User: My target is a helix-turn-helix domain-containing protein from Gammaproteobacteria: MAVSIGMRKAYVYESLPATAKVLMDLLQMHWHNERPVAYGVREAAEKIGCNRNTACKAFKILQERGFINCANESLFNSKTGSKTREWRLTWMPFDYKNPSHKWEKWQPEK

The starting binder is a nanobody: QVQLQESGGGLVQAGGSLRLSCAASGSVTSKNWMGWYRQAPGKQREFVAISKPLGNEYAGSVKGRFTISRDNAKNTVYLQMNSLEPEDTAVYYCNVLIPFLHYWGQGTQVTVSA

Predicted structure:
Amino acid sequence: MAVSIGMRKAYVYESLPATAKVLMDLLQMHWHNERPVAYGVREAAEKIGCNRNTACKAFKILQERGFINCANESLFNSKTGSKTREWRLTWMPFDYKNPSHKWEKWQPEK
Amino acid sequence: QVQLQESGGGLVQAGGSLRLSCAASGSVTSKNWMGWYRQAPGKQREFVAISKPLGNEYAGSVKGRFTISRDNAKNTVYLQMNSLEPEDTAVYYCNVLIPFLHYWGQGTQVTVSA
């Protein structure tokens, strides 16, 4: 049986840890066309219901697989005194640019 | 398994209006983000509009002229296009995001004459 593009797309997503899948949903809920998603490890850990190390790993695997790219360091937040990274979601459009779908090209042995 | 059927395209003079419809199968409009993209000849498919629970988003080139809406009872998404310009000429595709995968209709041609 020949491997199809659909089978590869399913593998890339389905092989993600459950925490990373939940993180994708959280990031998408905050998506806007004209700005990157500001979302940090602390908030992710709280919303997912996991420790910060697990949330950090979820961000890392999404980035490694090309689902998200770090857009820039966040602006300083005077209310919290912390930096929050900003993310581009590669399955979504952003600022008149088409989705890159970088995640579709990820392979386990990169 | 998800099926999307666009309708309402056609030929219209510049400055005119069209309303596109997208009938969806399987009750997807109430559960999912839905939107519209377009592709002009020789160009890449580009984002036009998306309907989300917390509000709608538009490409900068169509803000103020196009309005996305939905009717969950009819499982249908609409794109109201006003003040059409020749640059809006394209095949318009209905889209649904489930949960992050894009599914597409067959497209409907919109042609705006000068």

How does it sit on the target?

Advisor: Structures and binding effects here are both predictions from modelled interfaces, not measurements. Numbering is sequential rather than by an antibody scheme, and residues are the binder's unless assigned to the target.

In CDR3, F100 lies among target Y13, M24, F67, W91 and W103, a largely aromatic patch. L97 rests against target M92 and L101 against target W103. H102 hydrogen-bonds to the backbone of target W91, and the P99 backbone to target Q28.

W33 in CDR1 covers target Q28, M29, W31 and M92, while I50, K52 and E57 in CDR2 gather around target W31. From the framework, F47 meets target N33 and P93, Q44 and R45 hydrogen-bond to target N98, and K63 forms a salt bridge with target E34.

User: What does E57N/F100L/L101G do?

Advisor: Computed binding goes down sharply, and the variant cannot be placed reliably. It shortens E57, which hydrogen-bonds to target H32 and N33, removes the F100 ring and strips away the leucine beside target W103. Their separate effects are unknown, and the starting sequence remains the working design.

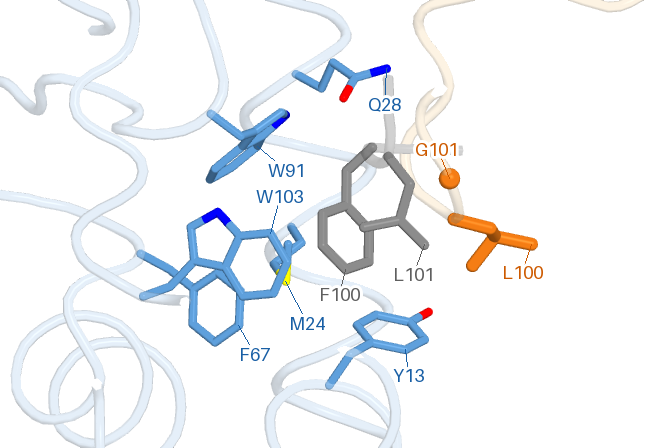
F100L/L101G laid onto the earlier pose near target Y13, F67 and W103, with old side chains gray, new ones orange and target residues blue. Each close-up shows one of several predicted models, with close polar atoms joined by dashes; the text goes by what most predictions agree on, which may be fewer bonds.

User: And L97N?

Advisor: The predicted effect is negative. Asparagine gains a hydrogen bond to target Q28 but gives up leucine's contact with target M92, which suggests that the nonpolar packing is worth more.

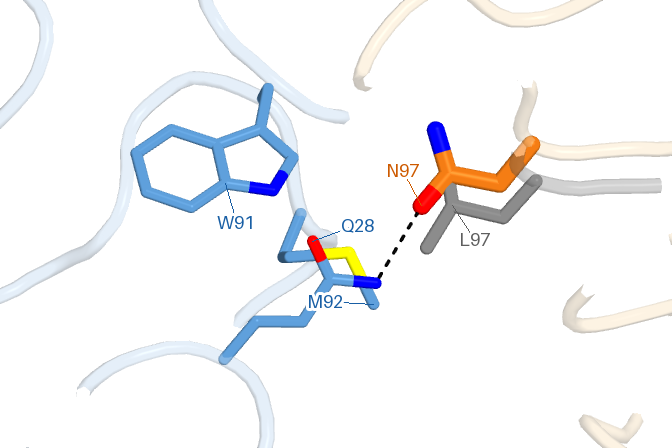
L97N beside target Q28, W91 and M92.

User: How does K52Y/P99Y/F100S fare?

Advisor: It is far less likely to bind, by the model. The original residues engage target W31, Q28 and the aromatic patch, respectively. A small, polar serine seems ill suited to that patch, but with three mutations and no dependable pose, the cause stays open.

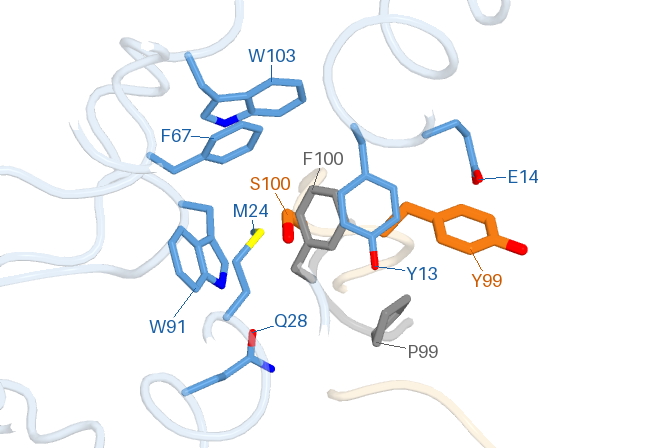
P99Y/F100S with target Y13, M24, Q28 and W91.

User: What about Y58F?

Advisor: Computed binding is about level, so the working design keeps tyrosine. Y58 only grazes target N33, and phenylalanine only grazes target N33 and E34, so the hydroxyl appears to matter little.

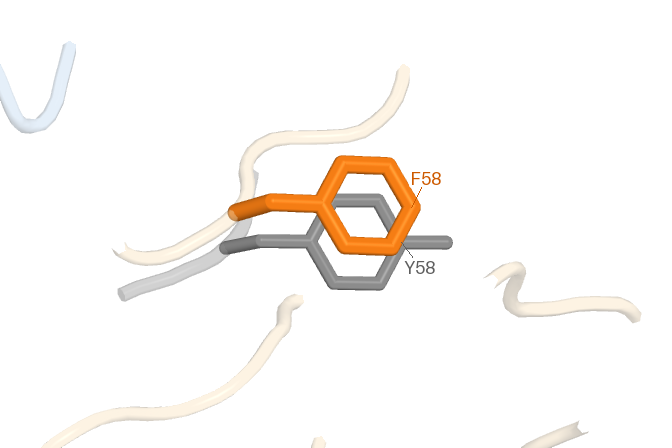
Y58F, with no target residue near enough to draw.

User: What happens with L97H?

Advisor: The predicted effect is strongly negative. Histidine still meets target M92, and the P99 backbone gains a hydrogen bond to target W91, but W33 loses target W31 and F100 loses target M24. A more polar, rigid ring here may unsettle the neighbouring packing.

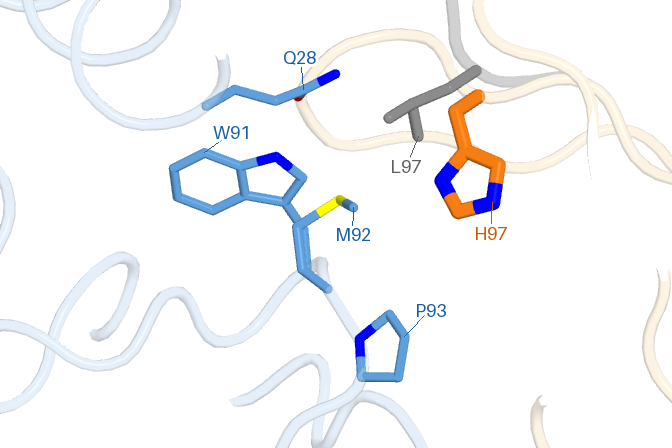
L97H among target Q28, W91, M92 and P93.

User: And W33F?

Advisor: Computed binding goes up, and W33F enters the working design. Phenylalanine keeps target Q28, M29 and M92 while letting go of target W31. Elsewhere, P53 reaches target M29 and the Y58 backbone hydrogen-bonds to target N33. The smaller ring may let CDR2 settle closer.

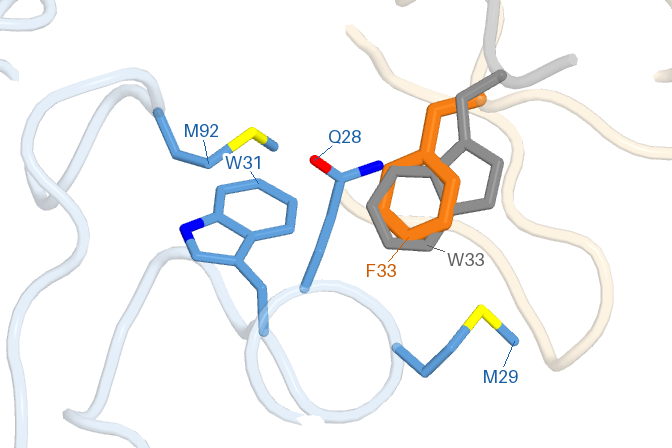
W33F against target Q28, M29, W31 and M92.

User: What comes of adding E57G/L101G/H102Y?

Advisor: The model makes this variant much less likely to bind and finds no trustworthy placement. The glycines remove side chains that engage target W31, H32, N33 and W103, and tyrosine replaces the histidine bonded to target W91. Any of these could contribute.

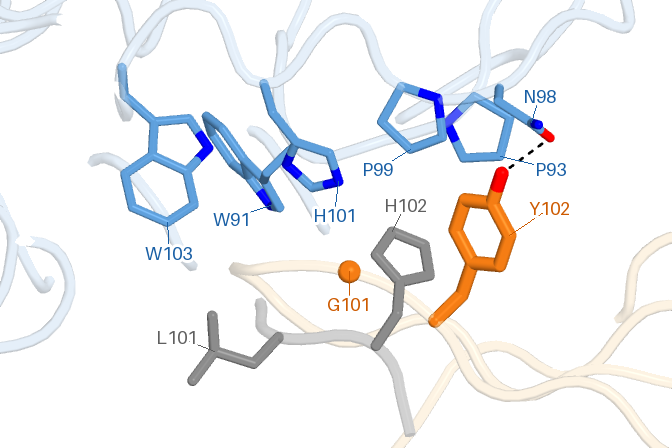
L101G/H102Y near target W91, P93 and W103.

User: How about I50T/N56V/P99M?

Advisor: The predicted effect is positive, and all three mutations are carried forward. M99 preserves the backbone hydrogen bond to target Q28 and lays its longer, nonpolar side chain against target Y13. T50 only brushes target W31, where isoleucine packs, and position 56 has no lasting contact either way.

Y37 picks up target P93 and L97 picks up target Q28, while F33, K52 and Y58 give up some contact. Methionine's reach is a plausible reason for the gain, but no variant isolates it.

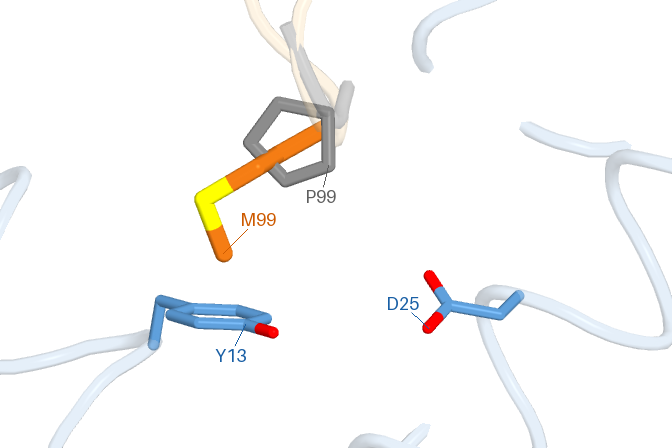
P99M beside target Y13 and D25.

User: What does F100I do on that background?

Advisor: Computed binding goes down. Isoleucine touches the same patch residues as phenylalanine, so the contacts do not explain the drop. Its branched shape may simply fit less closely.

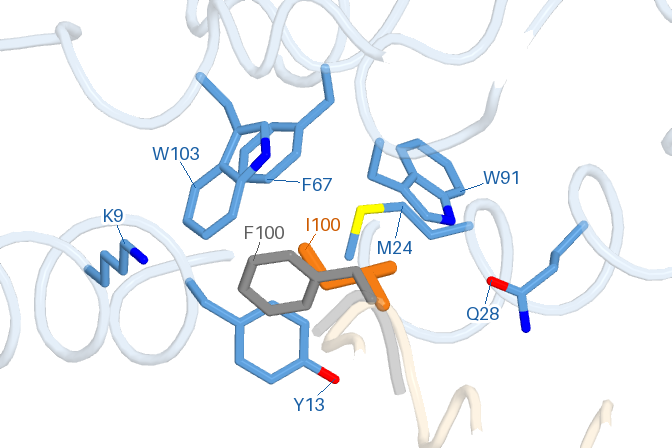
F100I among target Y13, M24, F67, W91 and W103.

User: And Y58R/L97M/L101Q?

Advisor: By the model, binding becomes less likely. R58 stays peripheral, M97 adds target W91, and Q101 remains against target W103. A59 and G60 gain target Y96, but the hydrogen bonds from Q44 to target N98 and M99 to target Q28 disappear, and F100 loses target F67. The new contacts apparently fail to offset the losses.

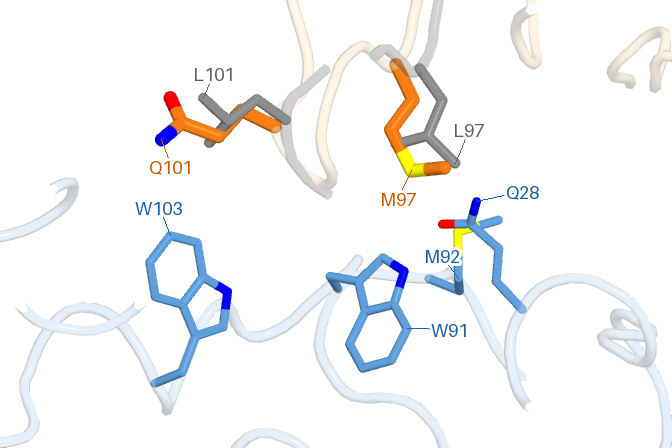
L97M/L101Q with target Q28, W91, M92 and W103.

User: What is the result of L97K?

Advisor: Computed binding falls steeply. Lysine stays against target M92 and swaps packing for a hydrogen bond at target Q28, while Y37 loses target P93 and R45 loses its bond to target N98. Putting a charge in a nonpolar contact is probably costly, consistent with the polar asparagine and histidine variants.

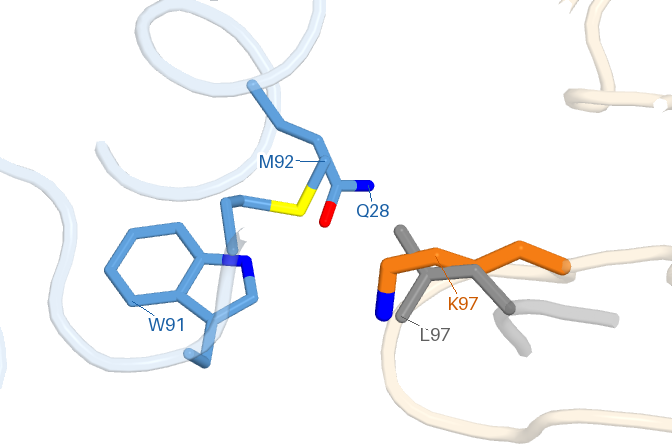
L97K next to target Q28, W91 and M92.

User: How does K52N/E57I/F100V compare?

Advisor: It has a large negative predicted effect. N52 loses the hydrogen bond to the backbone of target W31, and I57 cannot make glutamate's bonds to target H32 and N33. V100 still touches the whole patch, but the backbone bonds from R45 and M99 vanish. Lost polar anchoring may matter, though valine could share the blame.

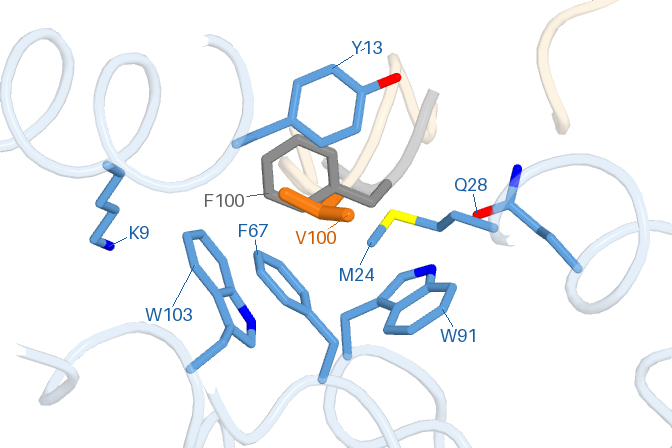
F100V facing target Y13, M24, F67, W91 and W103.

User: What about T50Q?

Advisor: The predicted effect is roughly neutral, and the working design keeps T50. Glutamine rests more fully on target W31, and F33 and K52 regain packing, while E57 loses its packing with target N33. These changes may balance out.

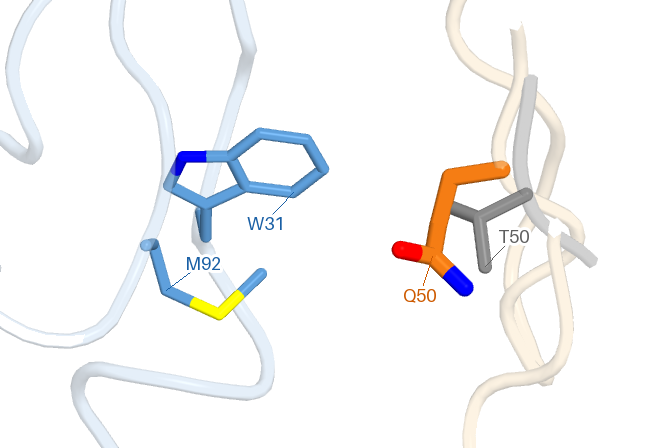
T50Q near target W31 and M92.

User: And F33W/P53Y/F100G?

Advisor: Computed binding drops heavily, with no convincing bound arrangement. The variant reverses the favourable W33F, adds bulk beside target M29 and leaves position 100 without a side chain for the aromatic patch. Each is a possible cause.

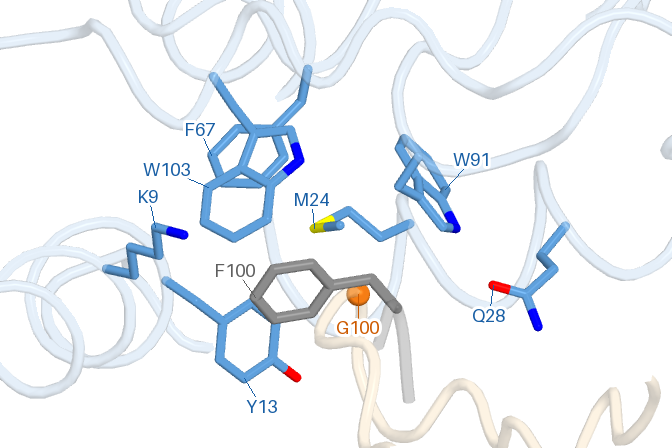
F100G with target Y13, F67, W91 and W103.

User: What does F33Y/Y58F/F100L give?

Advisor: A variant that is less likely to bind, by the model. Y33 adds a hydrogen bond to the backbone of target Q28, F58 stays marginal, and L100 keeps phenylalanine's partners. Some packing is gained at target W31 and W91, but Y37 loses target P93, Q44 loses target N98 and L97 loses target Q28. The contacts single out no one mutation.

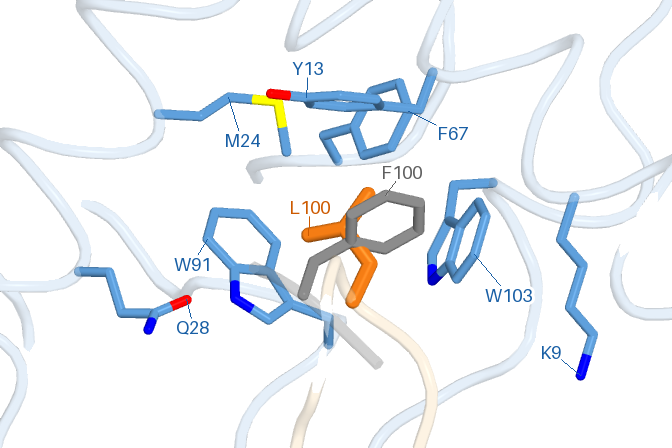
F100L amid target Y13, M24, F67, W91 and W103.

User: How about T50I/Y58P/F100P?

Advisor: Computed binding goes up, and this becomes the working design. I50 goes from threonine's light touch to packing against target W31 and P93, and P58 also meets target W31. P100 gives up target M24 but retains the patch's aromatic residues.

The pose shifts as well. Y37 moves from target P93 to target P99, F47 leaves target W31 and gains target Y96 and N98, and Q44 loses its hydrogen bond. Proline restricts the backbone and often sits well against aromatic rings, which may help here, but the gain belongs to the three mutations together.

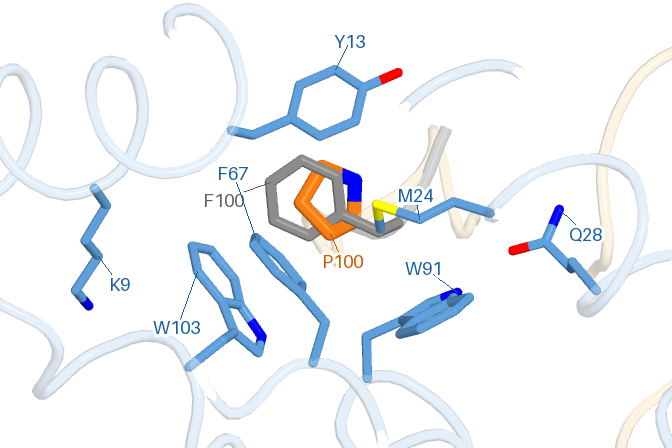
F100P among target Y13, F67, W91 and W103.

User: Which design is best overall?

Advisor: The one carrying W33F/N56V/Y58P/P99M/F100P, with position 50 back at isoleucine. Its predicted binding is far better than the starting design's, and its interface is modelled with confidence.

Its sequence is: QVQLQESGGGLVQAGGSLRLSCAASGSVTSKNFMGWYRQAPGKQREFVAISKPLGVEPAGSVKGRFTISRDNAKNTVYLQMNSLEPEDTAVYYCNVLIMPLHYWGQGTQVTVSA

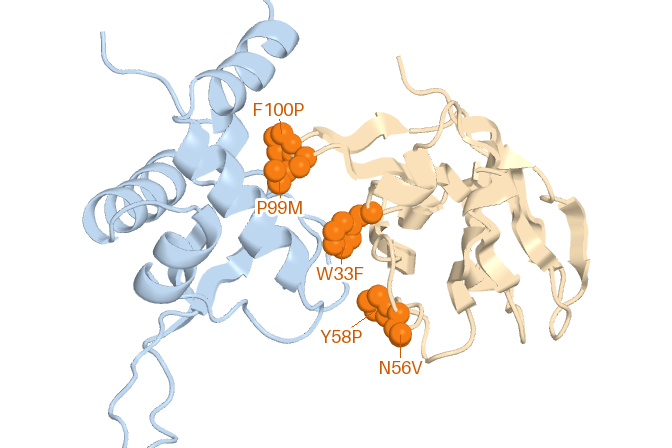
The whole final complex, with the target pale blue, the binder pale orange and the W33F/N56V/Y58P/P99M/F100P side chains as orange spheres.

User: So what does this target want from a binder?

Advisor: The predictions favour a largely nonpolar CDR3 surface: L97 against target W91 and M92, M99 stretching across target Y13, M24, D25, Q28 and W91, P100 in the aromatic patch, and L101 beside target W103. They prefer phenylalanine to tryptophan at 33, and the best design surrounds target W31 with F33, I50, K52 and P58. Hydrogen bonds border this packing, from K52 and H102 to the target backbone and from the R45 and F47 backbones to target N98.

Single mutations support F33 and L97, whereas V56, P58, M99 and P100 are supported only in combination. The predictions argue most clearly against polar or charged residues at 97, even when they add a hydrogen bond. At 100 they favour phenylalanine or, with its accompanying mutations, proline. Isoleucine there lowers computed binding on its own, and leucine, valine, serine and glycine appear only in combinations that lower it.